# Shaping a minibinder for a Desulfosarcina fibronectin type-III domain-containing protein

Target sequence: MPPKAAPLPAVALTYRLDGASVQLQWEMASDLSNKQARQATFTIYRSRRDLSEGACDDCPLVFEKVTTQPFVQTGGNRFSSVETLDSGYGYAFKVRLEIRGQAGADSNTVRFEYPFVGQSSDKETP

Starting minibinder, 63 residues: NENDDDYEVFYFEIEINGRRYLMWFRRKKEILAEMTPEELRELREMMRAFARQQIEKLARARR

The site on this Desulfosarcina protein centres on a loop from Pro70 to Gly76. On one side lies a helix carrying Asn34, Ala37 and Arg38, and on the other are strands carrying Thr67, Gln69 and Ser81 to Thr84. The binder meets it with its second strand and two helices.

All structures and outcomes here are computed predictions, untested by experiment. Each variant mutates the baseline, the best binder so far.

## 1. Phe25Gln + Arg26Tyr + Glu39Asp

What follows from changing two strand residues and shortening an acid?

The variant ranks far lower, with no reliably predicted binding pose. In the baseline, Phe25 rests against target Val72 and Thr74, Arg26 pairs its backbone with target Gln73, and Glu39 forms a salt bridge to target Arg38. Disturbing any of these could be responsible.

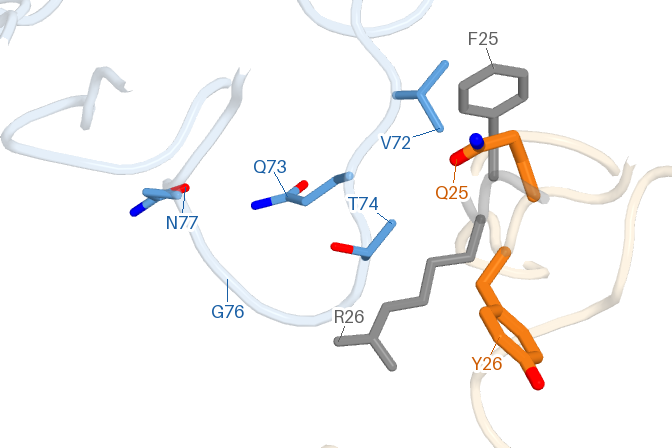
Arg26Tyr and Phe25Gln beside target Val72 to Thr74, with old side chains gray, new ones orange and target residues blue. Only one of the repeated predictions is pictured each time, with dashes for its possible hydrogen bonds; a bond that most other predictions lack is treated as absent in the text.

## 2. Glu2Asp + Met23Phe + Phe50Tyr

How does a hydroxyl on the second helix fare, alongside loop and strand mutations?

This combination ranks lower. Binder positions 2 and 23 make no lasting contact. Tyr50 keeps the ring against target Thr67, Gln69 and Pro70 and adds hydrogen bonds to Gln69, Ser80 and Ser81. However, binder Met47 and Gln54 lose packing against target Pro70 and Ser81 respectively, which may outweigh those bonds.

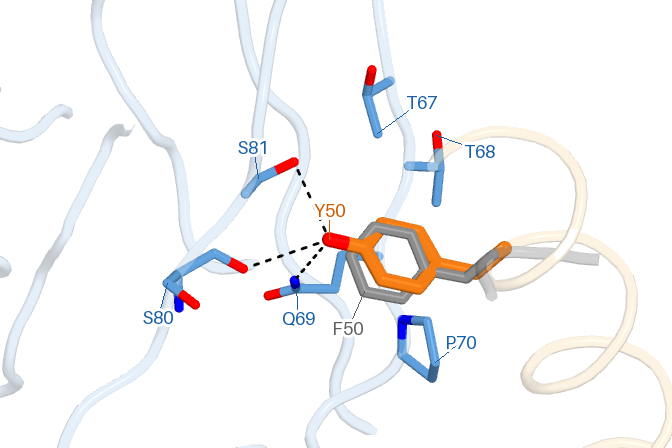
Phe50Tyr among target Thr67, Gln69, Pro70, Ser80 and Ser81.

## 3. Leu43Phe + Arg63Gln

What does an extra ring in the second helix do, paired with a neutral final side chain?

It ranks higher, and both mutations enter the baseline. Leu43 only grazes target Pro70 and Val72, whereas Phe43 settles against both. Gln63 gives up a marginal contact, so fuller coverage of the hydrophobic patch is the likelier cause.

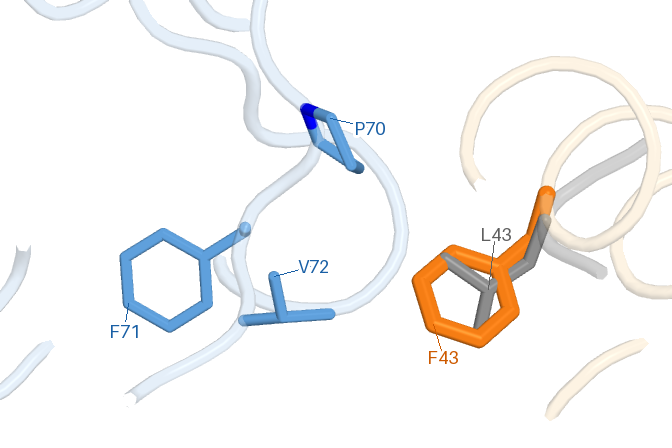
Leu43Phe beside target Pro70, Phe71 and Val72.

## 4. Phe25Leu + Arg26His + Phe50Ser

What if two phenylalanines shrink and a strand arginine becomes histidine?

The result ranks far lower and cannot be placed confidently on the target. It removes the rings covering target Val72 and the Thr67, Gln69 and Pro70 patch. Small, polar serine seems an especially poor substitute, though its effect is not isolated.

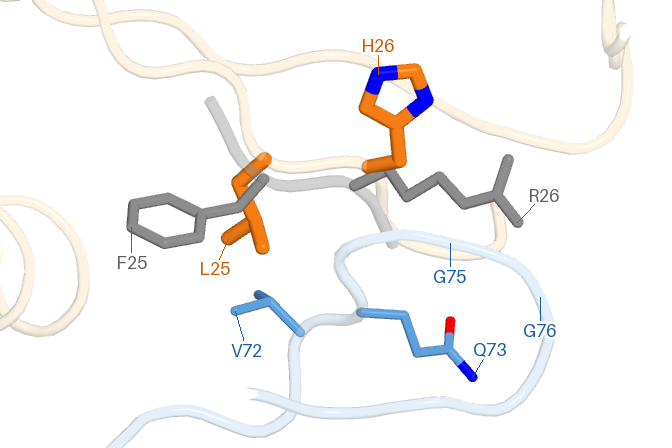
Arg26His and Phe25Leu, overlaid on the baseline pose, near target Val72 and Gln73.

## 5. Arg27Gln + Phe50Gln

How does glutamine serve at both a strand and a helix position?

The pair ranks far lower. Binder position 27 trades hydrogen bonds to the target backbone at Ala37 and Arg38 for bonding at Phe71. Gln50 engages target Gln69 but leaves Thr67 and Pro70, suggesting that a flexible amide cannot replace the ring's broad surface.

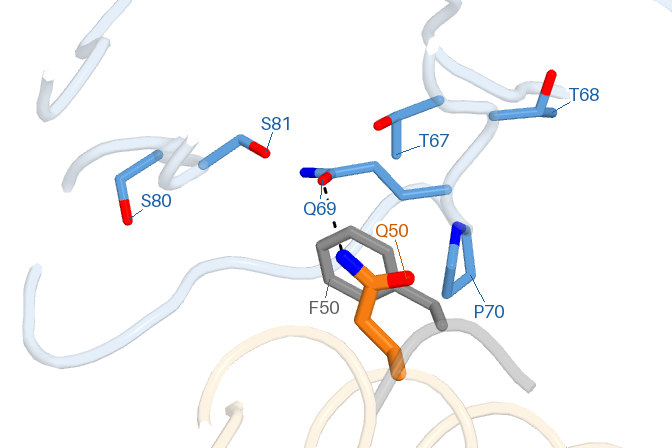
Phe50Gln facing target Thr67, Gln69 and Pro70.

## 6. Arg26Asp + Arg27Asp

What comes of reversing two neighbouring charges?

The reversal ranks far lower. Asp26 shifts to target Thr74, abandoning the backbone pairing with Gln73, and Asp27 no longer reaches the target helix. Binder Glu34 also loses target Asn34. Aspartate generally suits strands poorly, so the pair may distort this edge.

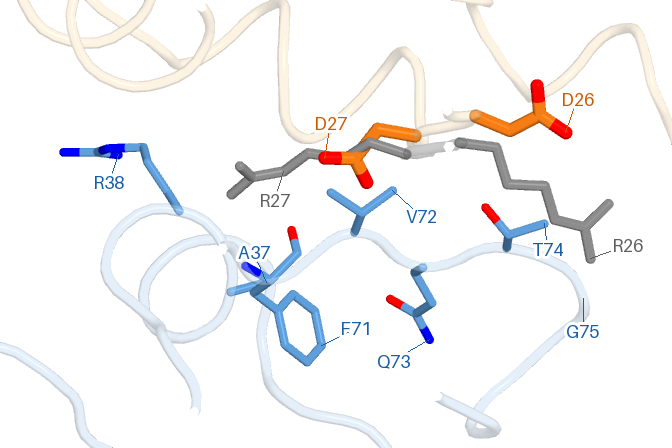
Arg26Asp and Arg27Asp with target Ala37, Arg38 and Phe71 to Gly75.

## 7. Leu32Val + Met46Asp + Arg62Ala

Where do three shorter side chains in the helices leave the design?

It ranks far lower, and its placement becomes uncertain. Of the original residues, only Met46 holds a steady contact, against target Thr41 and Pro70. Burying a charge there is plausibly costly.

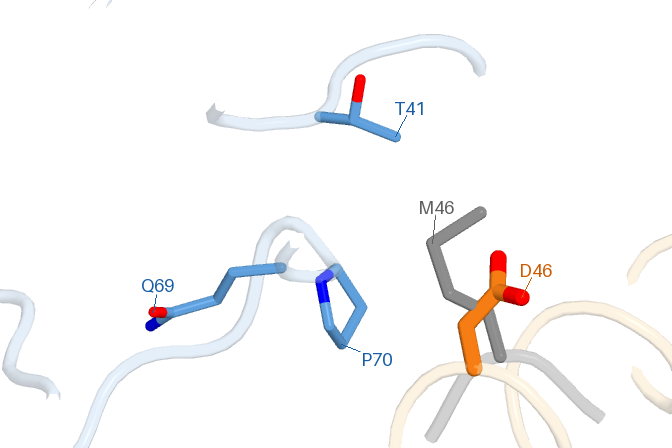
Met46Asp, overlaid on the baseline pose, near target Thr41, Gln69 and Pro70.

## 8. Phe25Thr + Met35Ile

How do beta-branched residues fare in the strand and the loop between the helices?

Together they rank far lower, leaving no dependable model of the complex. In the baseline, Phe25 covers target Val72 and Met35 lies against target Arg38. The shorter replacements may fail to reach these partners.

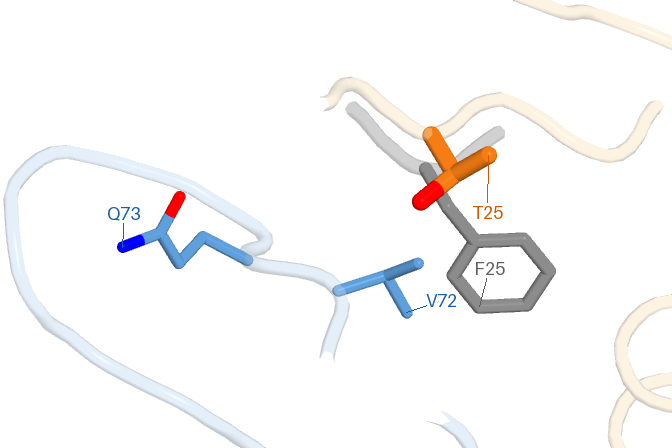
Phe25Thr, overlaid on the baseline pose, beside target Val72 and Gln73.

## 9. Ile31Val + Glu34Asn + Lys57Arg

What is the effect of three fairly conservative helix mutations?

The variant ranks far lower, with no trustworthy pose. Baseline Ile31 and Glu34 engage the target helix around Asn34 and Arg38, while Lys57 hydrogen-bonds to target Thr67 and forms a salt bridge with Glu83. Both flanks change at once, so the cause is unresolved.

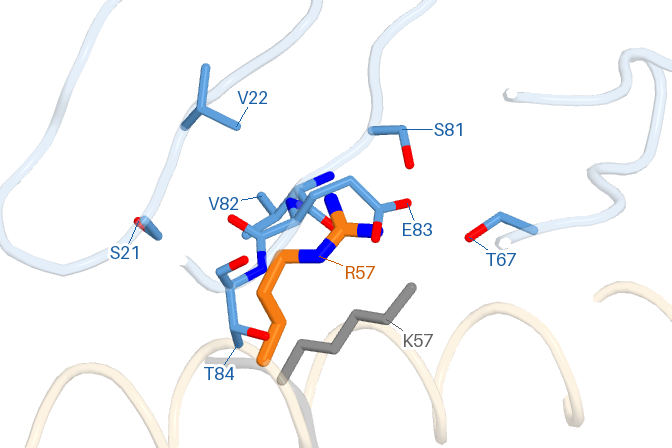
Lys57Arg, overlaid on the baseline pose, near target Thr67, Glu83 and Thr84.

## 10. Phe25Thr + Arg26Thr

What happens with adjacent threonines in the second strand?

This design ranks far lower and lacks a convincing docked arrangement. Threonine usually suits strands, so the problem may be lost side-chain surface where the binder covers target Val72 and pairs with Gln73.

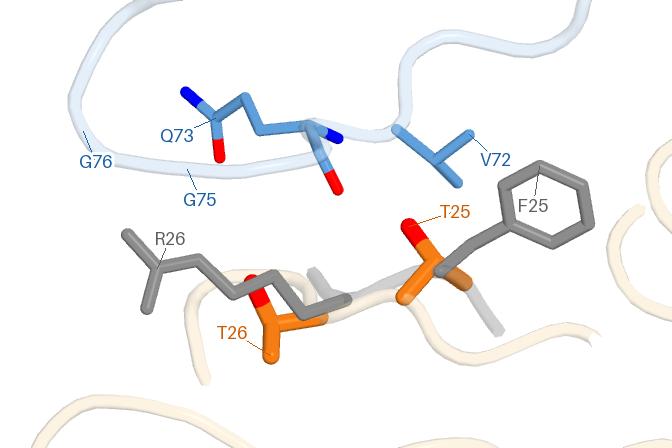
Arg26Thr and Phe25Thr, overlaid on the baseline pose, by target Val72 and Gln73.

## 11. Phe25Tyr + Met46Asp + Arg62Ala

How does a strand tyrosine combine with two mutations from variant 7?

The trio ranks far lower, its pose unresolved. Tyrosine preserves the ring that meets target Val72. Suspicion falls on the repeated pair, particularly Asp46, which replaces a nonpolar partner of target Thr41 and Pro70.

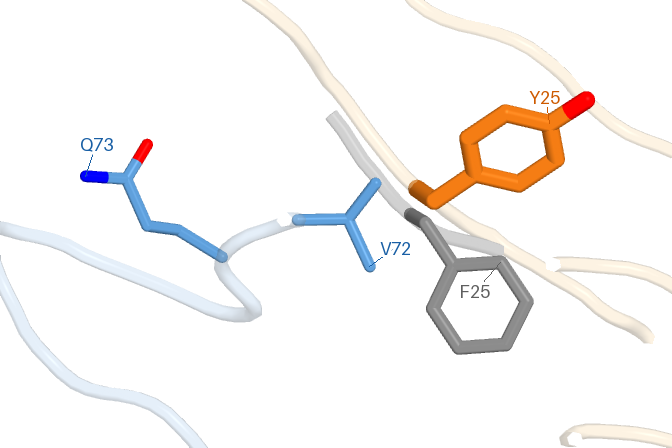
Phe25Tyr, overlaid on the baseline pose, next to target Val72 and Gln73.

## 12. Glu2Asp + Leu22Pro + Arg27Ile

What do proline and isoleucine in the second strand bring, with a shorter acid near the N-terminus?

The variant ranks higher, and all three carry forward. Ile27 gives up arginine's hydrogen bonds to target Ala37 and Arg38 and merely brushes Phe71 and Val72. Binder Asp2 and Pro22 have no stable target partner. Contacts elsewhere are both gained and lost, offering no clear explanation.

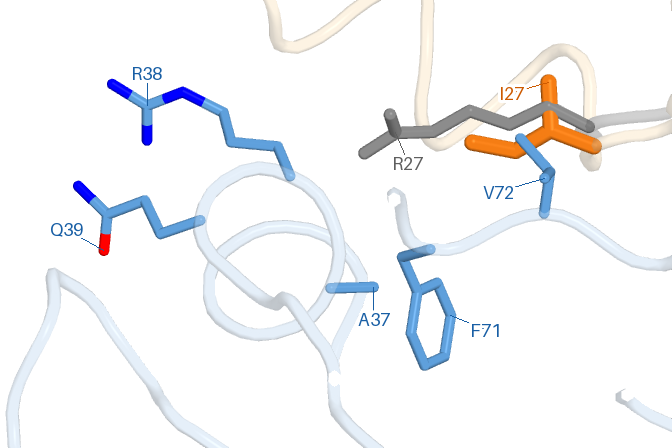
Arg27Ile with target Ala37, Arg38, Phe71 and Val72.

## 13. Phe25Tyr + Leu32Val

How do these previously tried mutations behave as a pair?

They rank higher and join the baseline. Tyr25 keeps target Val72 but loses Thr74, while Val32 stays off the interface. Binder Tyr7 gains target Gln73 and Gly76, and Ile27 settles against target Phe71, so the benefit may be indirect. This strengthens the case against Met46Asp + Arg62Ala in variants 7 and 11.

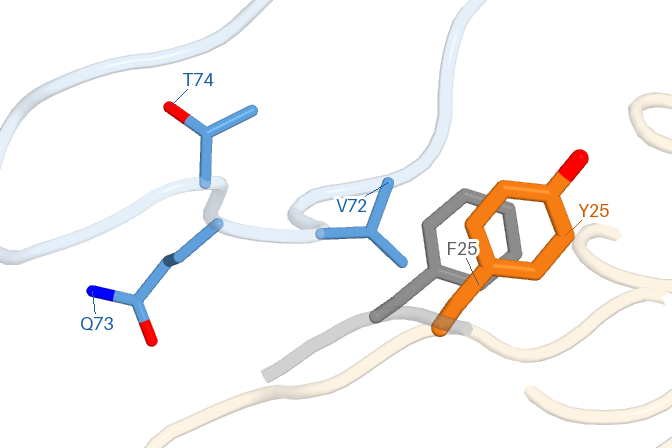
Phe25Tyr alongside target Val72, Gln73 and Thr74.

## 14. Met47Ile + Arg62Tyr

What results from a branched residue and another ring in the second helix?

The design ranks lower. Ile47 still meets target Pro70 and Val72, and Tyr62 skims target Asp18. Binder Tyr7 loses its target loop contacts and Arg26 its hydrogen bond to target Thr74, perhaps reflecting a shift in how the binder sits.

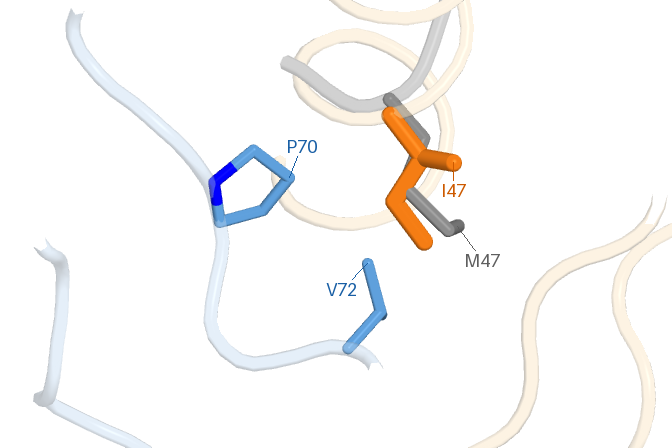
Met47Ile beside target Pro70 and Val72.

## 15. Phe43Met + Arg60Leu + Ala61Arg

What if a ring becomes methionine and an arginine moves one position along?

This ranks far lower. Phe43 spans target Pro70, Phe71 and Val72, but Met43 retains only Pro70. Leu60 loses target Thr84, and a new salt bridge from Arg61 to target Asp18 apparently cannot repay the lost packing.

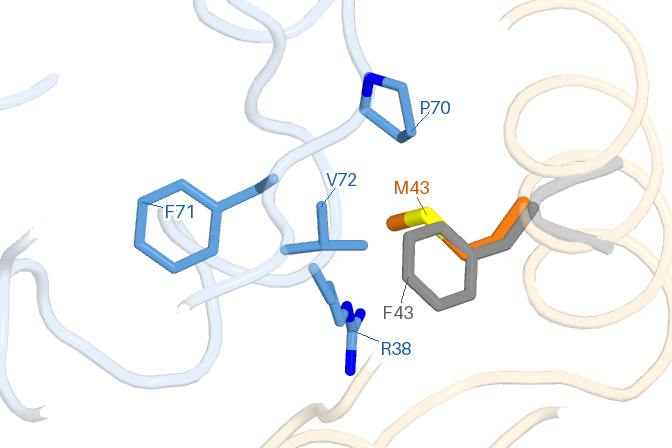
Phe43Met near target Arg38 and Pro70 to Val72.

## 16. Asp4Glu + Pro37Lys

How does the design respond to a longer loop acid and a lysine in the second helix?

It ranks about level, and the baseline stays. Neither binder position engages the target steadily before or after, which probably explains the indifference.

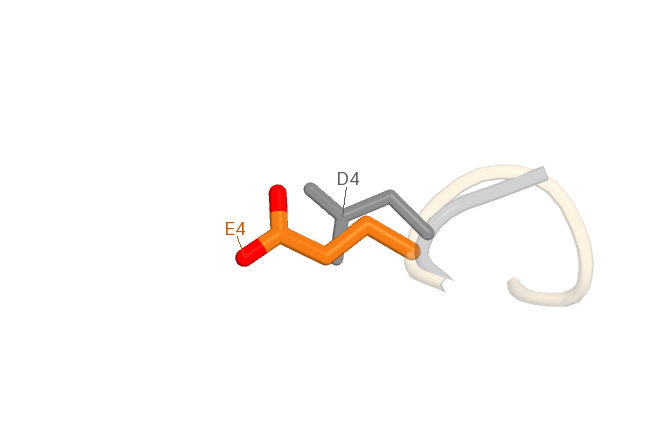
Asp4Glu, with no target residue close enough to be drawn.

## 17. Glu30Met + Ile31His + Glu39Tyr

What happens when two helix acids go and an isoleucine becomes histidine?

The variant ranks far lower. Met30 scarcely reaches target Asn34. His31 hydrogen-bonds to that residue but loses target Arg38 and Phe71. Tyr39 bonds to the backbone of target Arg38 in place of the salt bridge, and binder Met35 loses that arginine too. Dismantling its enclosure may be the cost, despite a new salt bridge from binder Glu34.

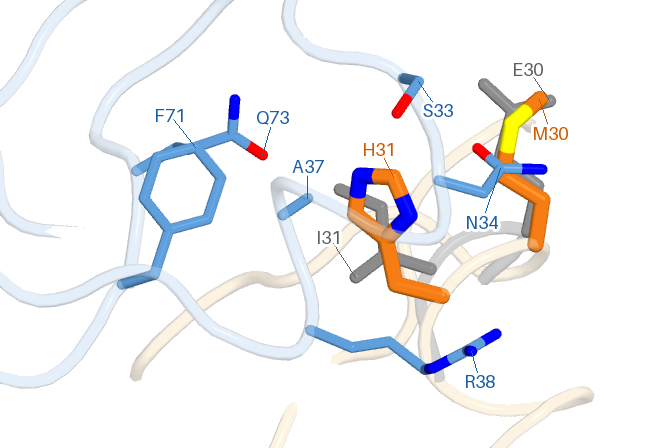
Ile31His and Glu30Met by target Asn34, Ala37, Arg38 and Phe71.

## What this target wants from a binder

Variant 13 is the best overall and ranks far higher than the start. It carries Glu2Asp + Leu22Pro + Phe25Tyr + Arg27Ile + Leu32Val + Leu43Phe + Arg63Gln.

Final sequence: NDNDDDYEVFYFEIEINGRRYPMWYRIKKEIVAEMTPEELREFREMMRAFARQQIEKLARARQ

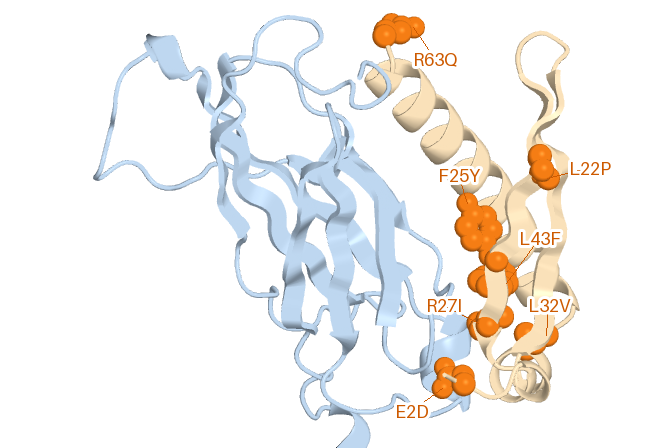
The final complex, with the target pale blue, the binder pale orange and side chains that differ from the start as orange spheres.

Mutations always come in groups here, so preferences at single positions are inferences. The predictions favor broad nonpolar coverage around target Pro70 to Val72, with aromatic rings at binder positions 25, 43 and 50 and methionines at 46 and 47. Position 25 accepts tyrosine, while 50 appears to prefer phenylalanine. Binder Arg26 pairs its backbone with target Gln73, and position 27 can be hydrophobic.

On the flanks, the predictions favor binder Ile31, Met35 and acidic Glu39 around target Arg38, with polar Gln54, basic Lys57 and nonpolar Leu58 along target Ser81 to Thr84. They disfavor replacing the central rings with smaller or more flexible residues, putting aspartate at binder position 46 or at 26 and 27 together, and gaining polar contacts at the expense of packing.